Biochemist: What surface does this nanobody cover on its target, a TOBE domain-containing protein from Hyphomicrobiales? Here are the sequences, each numbered sequentially rather than by an antibody scheme.

Target: MGEANFLPAKVSRTAGDEAEVETALGRAVLPAAAFVSGSPVDGQAVTLCIRPEHFRSAQADEPTVSLGRGRITGSAFFGTHHRCHVAADGMVLTAHLPQTETPDVGAELDLRLTADSIVVLQDGAGV

Starting nanobody: QVQLQESGGGLVQPGGSLRLSCAASGTDSFFHYAGWYRQAPGKERELVASIDIYGRTLYAESVEGRFTISRDNVKNTLYLQMNSLKPEDTAMYYCRDGIRKSWGQGTQVTVSS

Here is the predicted structure of the unmutated complex.
């Protein structure tokens, strides 16, 4: 589905209402509620599901998670937003940037979003 | 659940300094993604400074070079050191935790000549 990014990750620590995950792009701490199938499990391989429209600027009006930096490899304007392809550590992500931005191919992009916009998919749904 | 309490505001003359603190209770963890925000009467709340899991900081252009965000993981406390204060810095200052989405009640900073 072209409306979501799927990033492999591993749960590296669980603590109370939060869990730390490791991805190829870096570490993130997420609310436990982001785990949609059950509680976080230390050591578990998981997938981060990130929608392109949830990427935010560093100037957002709430704190953001940086997953790392990528380079814009393609961009198309869709009237309400720019749909960008971003290369990062051997992956290609799709990000929507506001129509007021001017994304340049080759430019570096800080991949930011709010922690609660990330959904964690656990393997073996139902197990 | 997580409760945030700002402190350290007050009345100060232009050019003065204040240090704001934000204590978090109801959690054993430290601030992972956090920021200071401010709201002047009749204006929207705006970012002042933020800090991420790696300790990287961002500042509003209007405060860069004058304000410093930091955190103390032992005390579970977020700080804002404000130097060279200007009347334009007058506002209610809030801290926010990016995991729990909590706001505190704020601490007033008033800079008057």
């Amino acid at each position: 589905m072209g409306e979501a990014n799927f990033l492999p990750a591993k749960v590296s620590r669980t603590a109370g209402d939060e869990a730390e995950v490791e991805t190829a792009l870096g570490r993130a701490v997420l609310p436990a509620a982001a785990f949609v199938s059950g509680s976080p499990v230390d050591g578990q391989a998981v997938t981060l599901c990130i929608r392109p429209e949830h990427f935010r600027s560093a100037q957002a009006d709430e704190p953001t998670v940086s997953l790392g930096r990528g380079r814009i490899t393609g961009s198309a304007f869709f009237g309400t937003h720019h749909r960008c392809h971003v290369a990062a550590d051997g992956m290609v992500l799709t990000a929507h940037l506001p129509q007021t931005e001017t994304p340049d191919v080759g430019a570096e992009l800080d991949l930011r979003l709010t922690a609660d916009s990330i959904v964690v998919l656990q393997d073996g749904a139902g197990v | 659940q997580v409760q945030l309490q700002e402190s350290g505001g007050g009345l100060v003359q232009p050019g003065g300094s204040l240090r704001l603190s934000c204590a978090a209770s109801g959690t054993d963890s430290f601030f992972h993604y956090a920021g200071w925000y401010r709201q002047a009467p009749g204006k929207e709340r705006e970012l002042v400074a933020s800090i991420d899991i790696y300790g990287r900081t961002l500042y509003a252009e209007s405060v860069e070079g004058r304000f410093t965000i930091s955190r103390d993981n032992v005390k579970n406390t977020l700080y804002l050191q404000m130097n060279s204060l200007k009347p334009e810095d007058t506002a209610m200052y809030y801290c926010r935790d990016g995991i729990r989405k909590s706001w505190g009640q704020g601490t007033q900073v008033t800079v008057s000549s």

Structural biologist: It covers the target's strand around Val29, the acidic pair Asp17 and Glu18, and the stretch from Ala58 to Val65. All structures and binding effects here, however plausible, are computed rather than measured.

Biochemist: What happens to binding if the nanobody carries aspartate 52 to isoleucine, in CDR2?

Structural biologist: It probably deteriorates sharply. Asp52 only grazes the target's Arg112, yet with isoleucine no reliable complex emerges. A greasy side chain may be unwelcome beside that positive charge.

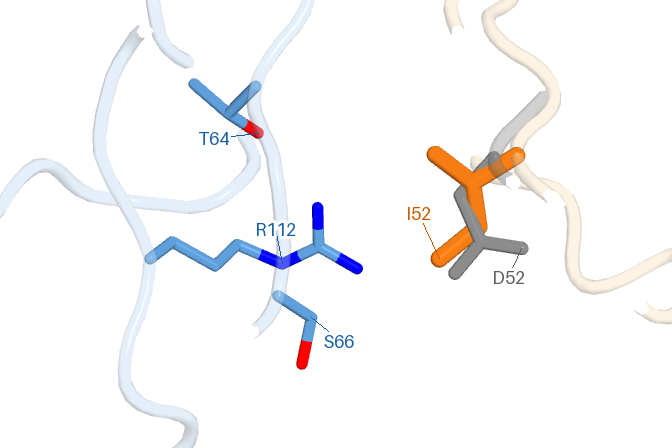
Aspartate 52 to isoleucine, overlaid on the earlier pose near Ser66 and Arg112, with the old side chain gray, the new one orange and target residues blue. Only one of the repeated predictions is pictured each time, with dashes for its possible hydrogen bonds; the text counts only contacts that most of the models share.

Biochemist: Does isoleucine 99 to methionine, in CDR3, retain, exceed or fall short of the current lead's binding?

Structural biologist: It is predicted to fall far short. Ile99 rests against the target's Val29 and Pro31, while the methionine design has no dependable placement. This hydrophobic patch seems to prefer a compact, branched partner.

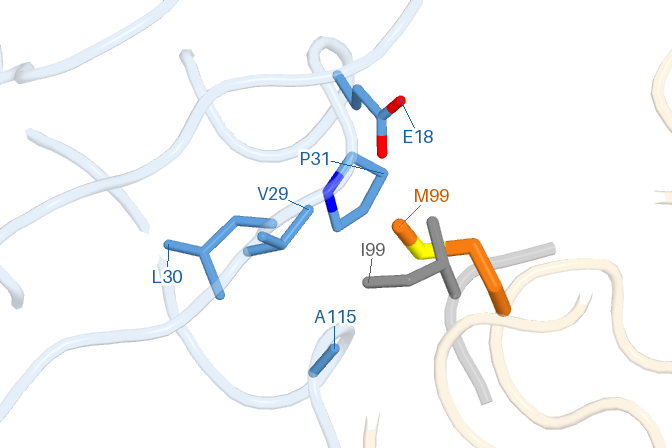
Isoleucine 99 to methionine, with target Val29, Leu30 and Pro31.

Biochemist: Does binding rise after glycine 98 to glutamate, also in CDR3?

Structural biologist: No, predicted binding falls steeply, and the pose becomes uncertain. Gly98 brushes the target's Pro63 and Ala115. Glutamate may crowd that space, or bring negative charge too near the target's Glu62.

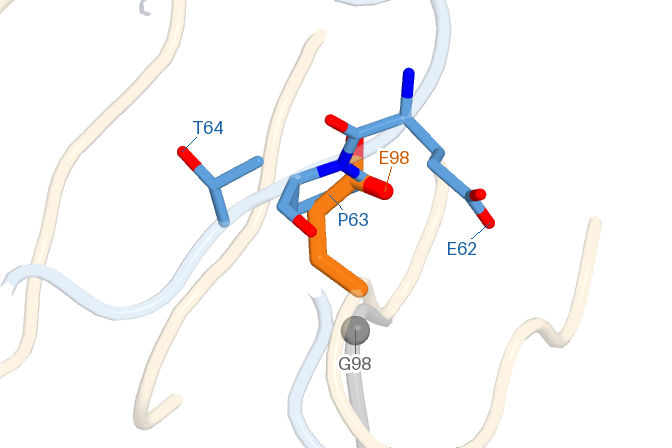
Glycine 98 to glutamate, overlaid on the earlier pose by target Glu62, Pro63 and Thr64.

Biochemist: Is histidine 32 to tryptophan in CDR1, with arginine 100 to serine in CDR3, an improvement?

Structural biologist: No, it's a large predicted step backward, without a trustworthy pose. His32 hydrogen-bonds to the target's Glu18 and touches Val29, while the binder's Arg100 forms salt bridges with Asp17 and Glu18. Both partners of the acidic patch change together, so neither can be blamed alone.

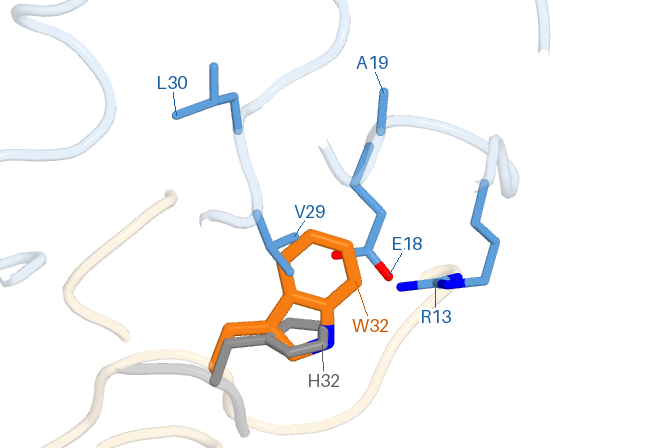
Histidine 32 to tryptophan, overlaid on the earlier pose by target Glu18 and Val29.

Biochemist: If the current lead acquires just histidine 32 to tyrosine, which way does binding move?

Structural biologist: Far downward, most likely, and the placement is unresolved. Tyrosine can donate a hydrogen bond, but its hydroxyl may overshoot the position from which histidine reaches the target's Glu18.

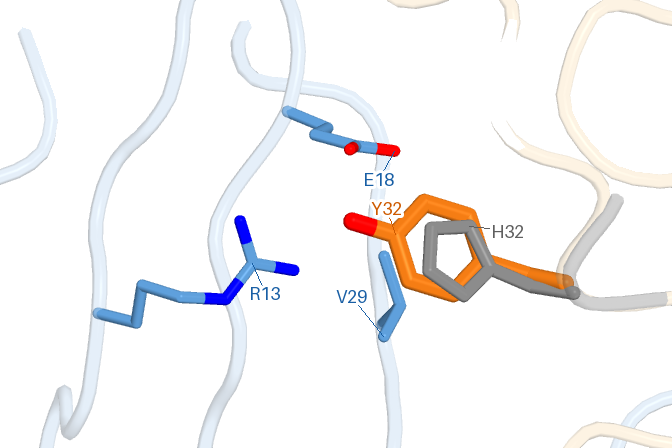
Histidine 32 to tyrosine, overlaid on the earlier pose by target Arg13, Glu18 and Val29.

Biochemist: And what happens with histidine 32 to isoleucine?

Structural biologist: Binding probably deteriorates badly, again with no convincing complex. Isoleucine might suit the target's Val29, but cannot hydrogen-bond to Glu18. The site appears to need histidine's combination of size and polarity.

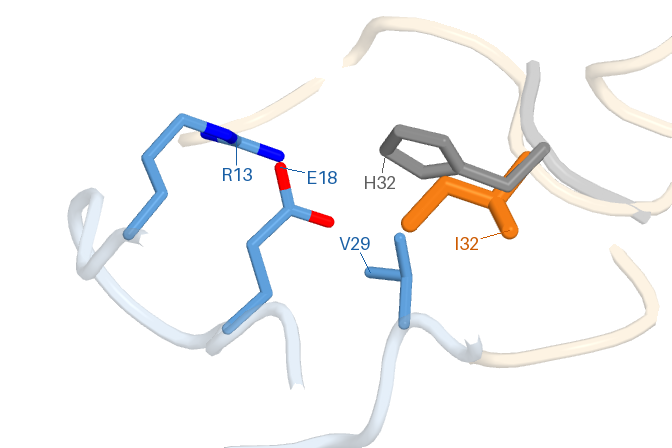
Histidine 32 to isoleucine, overlaid on the earlier pose by target Arg13, Glu18 and Val29.

Biochemist: Does leucine 58 to lysine, in CDR2, match, exceed or trail the current lead?

Structural biologist: It trails far behind in the prediction, and its docking is uncertain. Leu58 lies against the target's Ala58. Lysine adds length and positive charge near the target's Arg112, which may repel it.

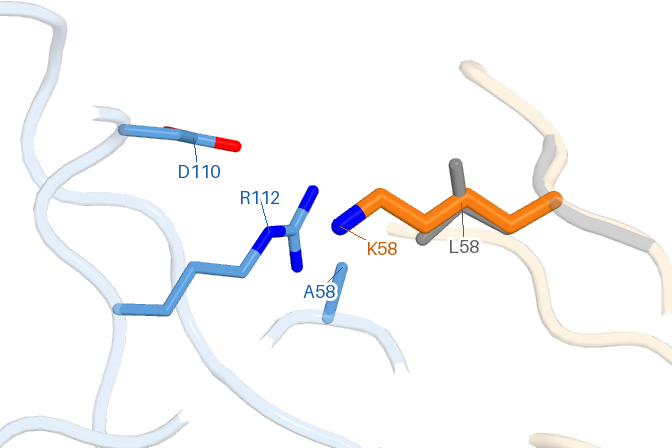
Leucine 58 to lysine, overlaid on the earlier pose by target Ala58, Asp110 and Arg112.

Biochemist: Does binding rise after tyrosine 54 to asparagine in CDR2, together with arginine 96 to lysine in CDR3?

Structural biologist: Yes, predicted binding rises, making this the current lead. Asn54 keeps tyrosine's hydrogen bond to the target's Arg27 backbone and also nestles against that residue. Lys96 trades arginine's salt bridge with the target's Glu62 for a hydrogen bond to the Asp61 backbone, while touching Glu62 and Pro63.

Elsewhere, the binder's Asp52 gains contact with the target's Val65 and Ser66 backbone, though its Ser29 loses a hydrogen bond to Glu18. The interface seems to resettle, and neither replacement can take sole credit.

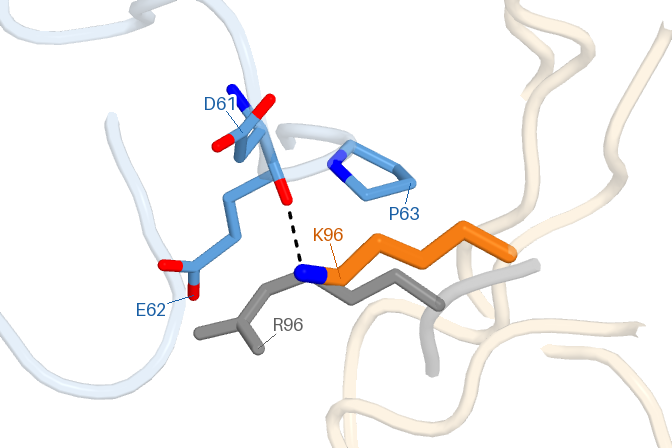
Arginine 96 to lysine, with target Asp61, Glu62 and Pro63.

Biochemist: Is aspartate 52 to tyrosine an improvement on that?

Structural biologist: No, it's a major predicted setback, with no settled pose. Asp52 now touches the target's Val65 and hydrogen-bonds to the Ser66 backbone. A bulky, uncharged ring probably cannot reproduce that fit.

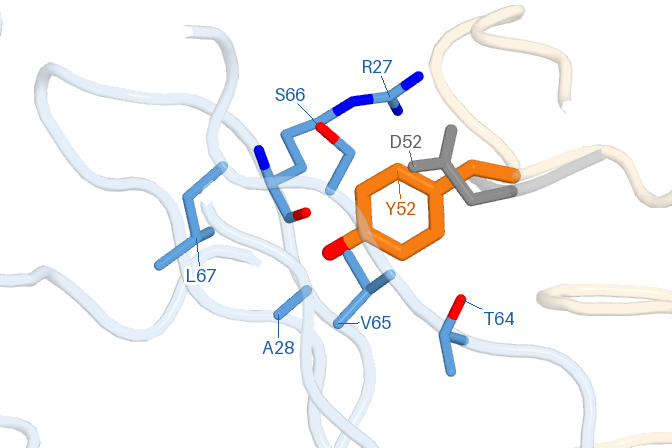
Aspartate 52 to tyrosine, overlaid on the earlier pose by target Val65 and Ser66.

Biochemist: Where would arginine 56 to lysine, in CDR2, move binding?

Structural biologist: Downward, most likely. Arg56 hydrogen-bonds to the backbone of the target's Leu25 and Ser66 and lies against Ser66 and Gly68. Lysine still bonds to Ser66 and gains a salt bridge with Asp110, but loses Leu25 and Gly68. Arginine's broad, flat tip apparently offers more than charge.

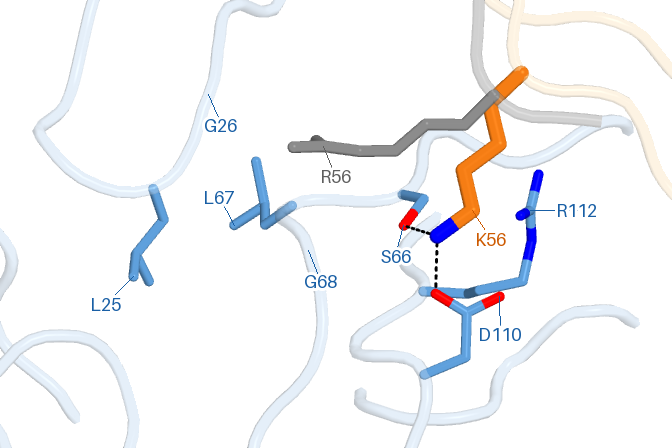
Arginine 56 to lysine, with target Leu25, Ser66, Gly68 and Asp110.

Biochemist: What happens with arginine 56 to glycine?

Structural biologist: Binding probably deteriorates greatly, and the complex is no longer well defined. Glycine has no side chain to reach the target's Leu25 or Ser66, and may also loosen the loop.

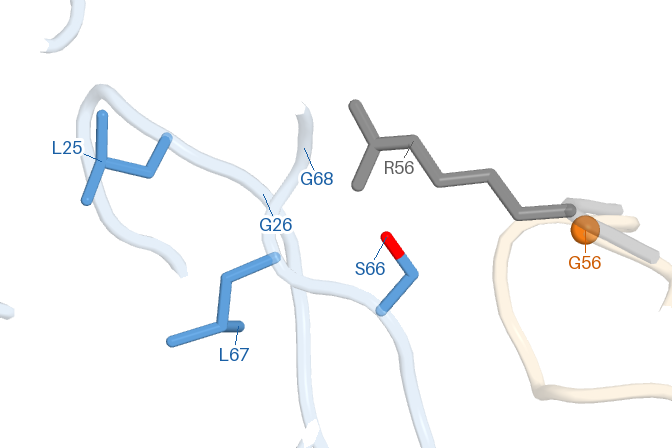
Arginine 56 to glycine, with target Leu25, Ser66 and Gly68.

Biochemist: Does glycine 35 to glutamine in CDR1, with lysine 96 to phenylalanine, retain, exceed or fall short of the current lead's binding?

Structural biologist: It is expected to fall far short, with no credible pose. Gly35 skims the target's Pro63, and Lys96 meets Asp61 through Pro63. Added bulk could crowd the proline, and phenylalanine cannot supply lysine's hydrogen bond, but the effects can't be separated.

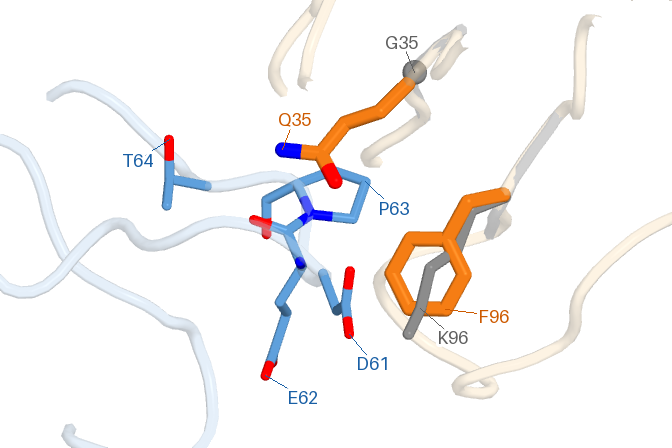
Glycine 35 to glutamine and lysine 96 to phenylalanine, overlaid on the earlier pose by target Asp61, Glu62 and Pro63.

Biochemist: Does binding rise after leucine 58 to asparagine?

Structural biologist: Yes, it rises in the prediction, and this design becomes the current lead. Leucine has been leaning on the target's Arg112, whereas asparagine hydrogen-bonds to the target's Gln59 and Ala58 backbone. The binder's Leu47 and Tyr59 backbone also engage Gln59, and its Ile99 reaches Leu30, though some contacts elsewhere lapse. A short, neutral amide seems to suit this polar edge better than leucine or lysine.

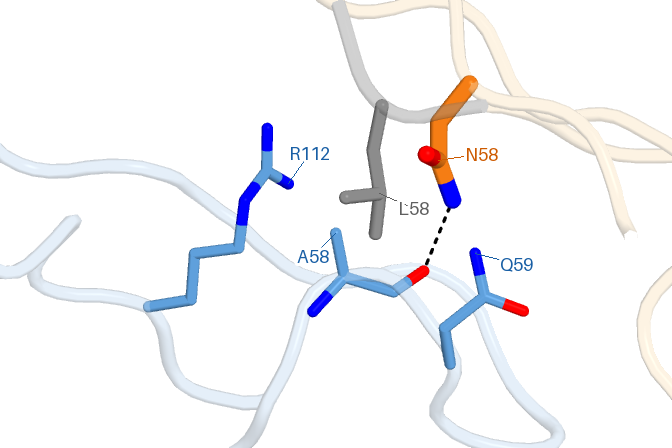
Leucine 58 to asparagine, with target Ala58, Gln59 and Arg112.

Biochemist: Is isoleucine 53 to serine, in CDR2, an improvement?

Structural biologist: Yes, a predicted improvement, and it carries forward. Ile53 touches the target's Arg27, while serine makes no lasting contact. The contacts don't explain the gain.

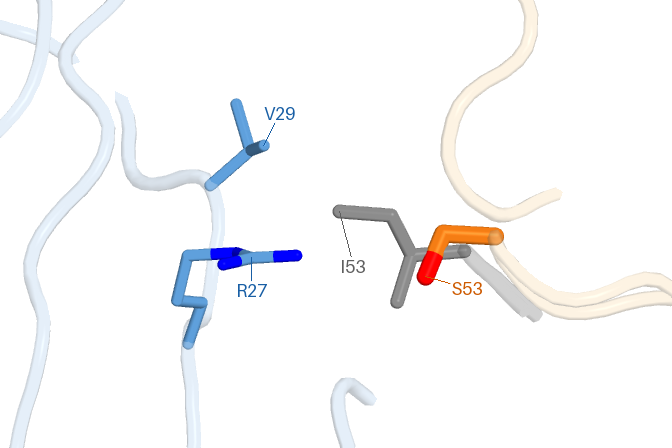
Isoleucine 53 to serine, with target Arg27 and Val29.

Biochemist: If the current lead acquires asparagine 54 to tryptophan, which way does binding go?

Structural biologist: Upward, most likely, so tryptophan stays. Asn54 by now has no persistent target contact, and tryptophan only grazes the target's Leu25 and Ser66. The binder's Tyr33 regains contact with Ala115, while its Trp103 leaves Glu62. Any benefit may be indirect.

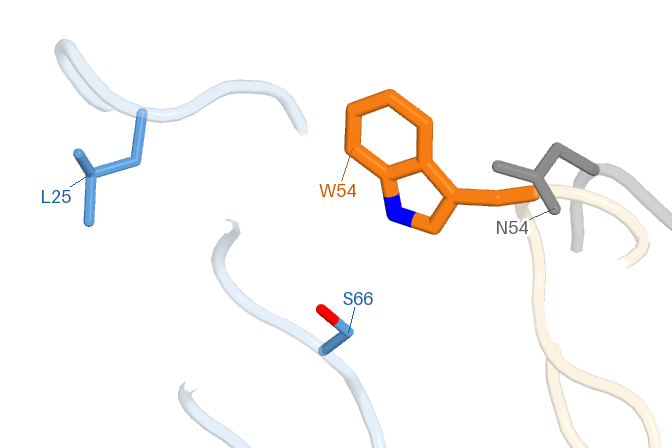
Asparagine 54 to tryptophan, with target Leu25 and Ser66.

Biochemist: What happens with tyrosine 33 to phenylalanine in CDR1, plus arginine 100 to aspartate?

Structural biologist: Binding probably deteriorates severely, and no firm pose remains. Tyr33 hydrogen-bonds to the target's Val29 backbone and sits against Thr64, Val65 and Ala115. Phenylalanine lacks its hydroxyl, while aspartate puts negative charge where Arg100 pairs with the target's Asp17 and Glu18. Either could be responsible.

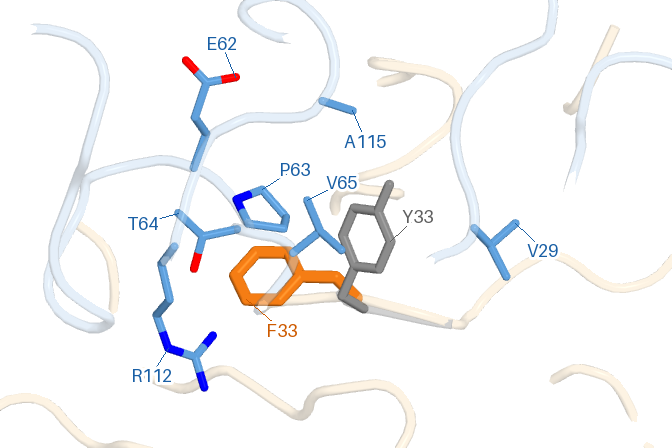
Tyrosine 33 to phenylalanine, overlaid on the earlier pose by target Val29, Thr64, Val65 and Ala115.

Biochemist: Does alanine 34 to methionine, in CDR1, keep pace with the current lead, beat it or fall short?

Structural biologist: It is predicted to fall far short. Both side chains scarcely reach the target's Pro63, but the neighbors shift. The binder's Tyr33 exchanges Thr64 and Ala115 for Val29, and its Asp52 loses a salt bridge with the target's Arg112. New contacts from the binder's Trp54 and Lys101 apparently don't compensate.

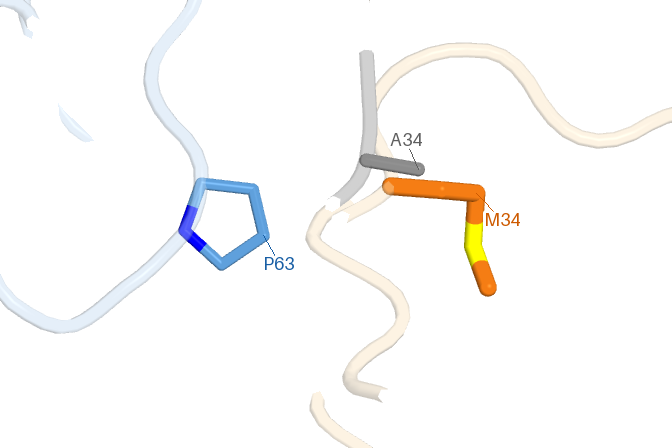
Alanine 34 to methionine, with target Pro63.

Biochemist: Does binding rise after aspartate 52 to serine?

Structural biologist: No, predicted binding drops heavily, and the pose is in doubt. Serine is small and polar but cannot keep the salt bridge to the target's Arg112. Isoleucine and tyrosine also remove the carboxylate, suggesting that it matters more than size alone.

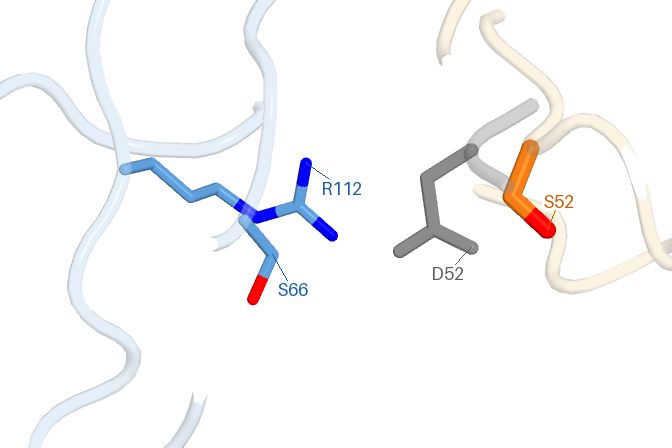
Aspartate 52 to serine, overlaid on the earlier pose by target Ser66 and Arg112.

Biochemist: Is arginine 100 to lysine an improvement?

Structural biologist: No, it's a predicted step backward. Arginine bridges the target's Asp17 and Glu18, whereas lysine reaches only Asp17, and the binder's Ile99 slips off Leu30. Arginine's wider charged group seems better at spanning the pair.

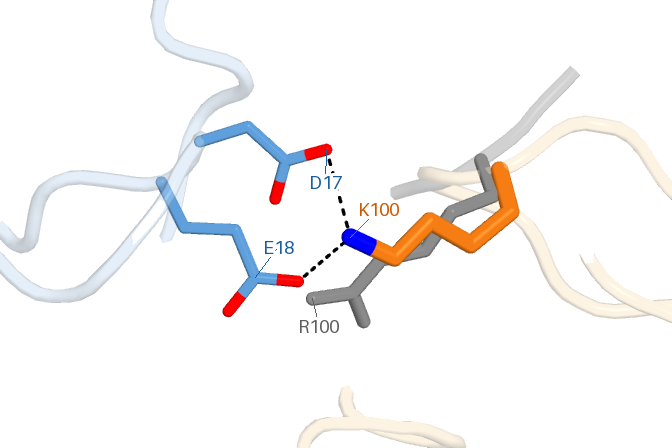
Arginine 100 to lysine, with target Asp17 and Glu18.

Biochemist: Which design comes out best overall?

Structural biologist: The one carrying Ser53, Trp54, Asn58 and Lys96. It is predicted to bind far better than the starting nanobody, with a confidently modelled interface.

Its sequence: QVQLQESGGGLVQPGGSLRLSCAASGTDSFFHYAGWYRQAPGKERELVASIDSWGRTNYAESVEGRFTISRDNVKNTLYLQMNSLKPEDTAMYYCKDGIRKSWGQGTQVTVSS

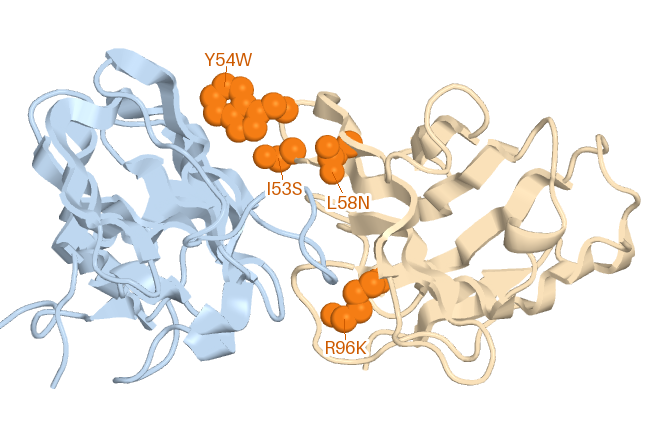
The whole final complex, with the target pale blue, the binder pale orange and side chains that differ from the start as orange spheres.

Biochemist: So what does this target want from a binder?

Structural biologist: The predictions favor His32 and Arg100 facing the target's Asp17 and Glu18, with branched Ile99 over its Val29 to Pro31 patch. The binder's Tyr33 bonds to the Val29 backbone, while its Tyr37 and Lys96 meet the loop around Pro63. In CDR2, they favor acidic Asp52 opposite the target's Arg112, long Arg56 toward Ser66 and Asp110, and neutral, polar Asn58 beside Gln59. Ser53 and Trp54 are favored too, for less clear reasons.

They argue against enlarging the binder's Ala34 or Gly98, removing the carboxylate at 52, or putting lysine at 58. Even conservative replacements, such as lysine for Arg56 or Arg100 and methionine for Ile99, are predicted to weaken binding, so shape appears to matter alongside charge and hydrophobicity.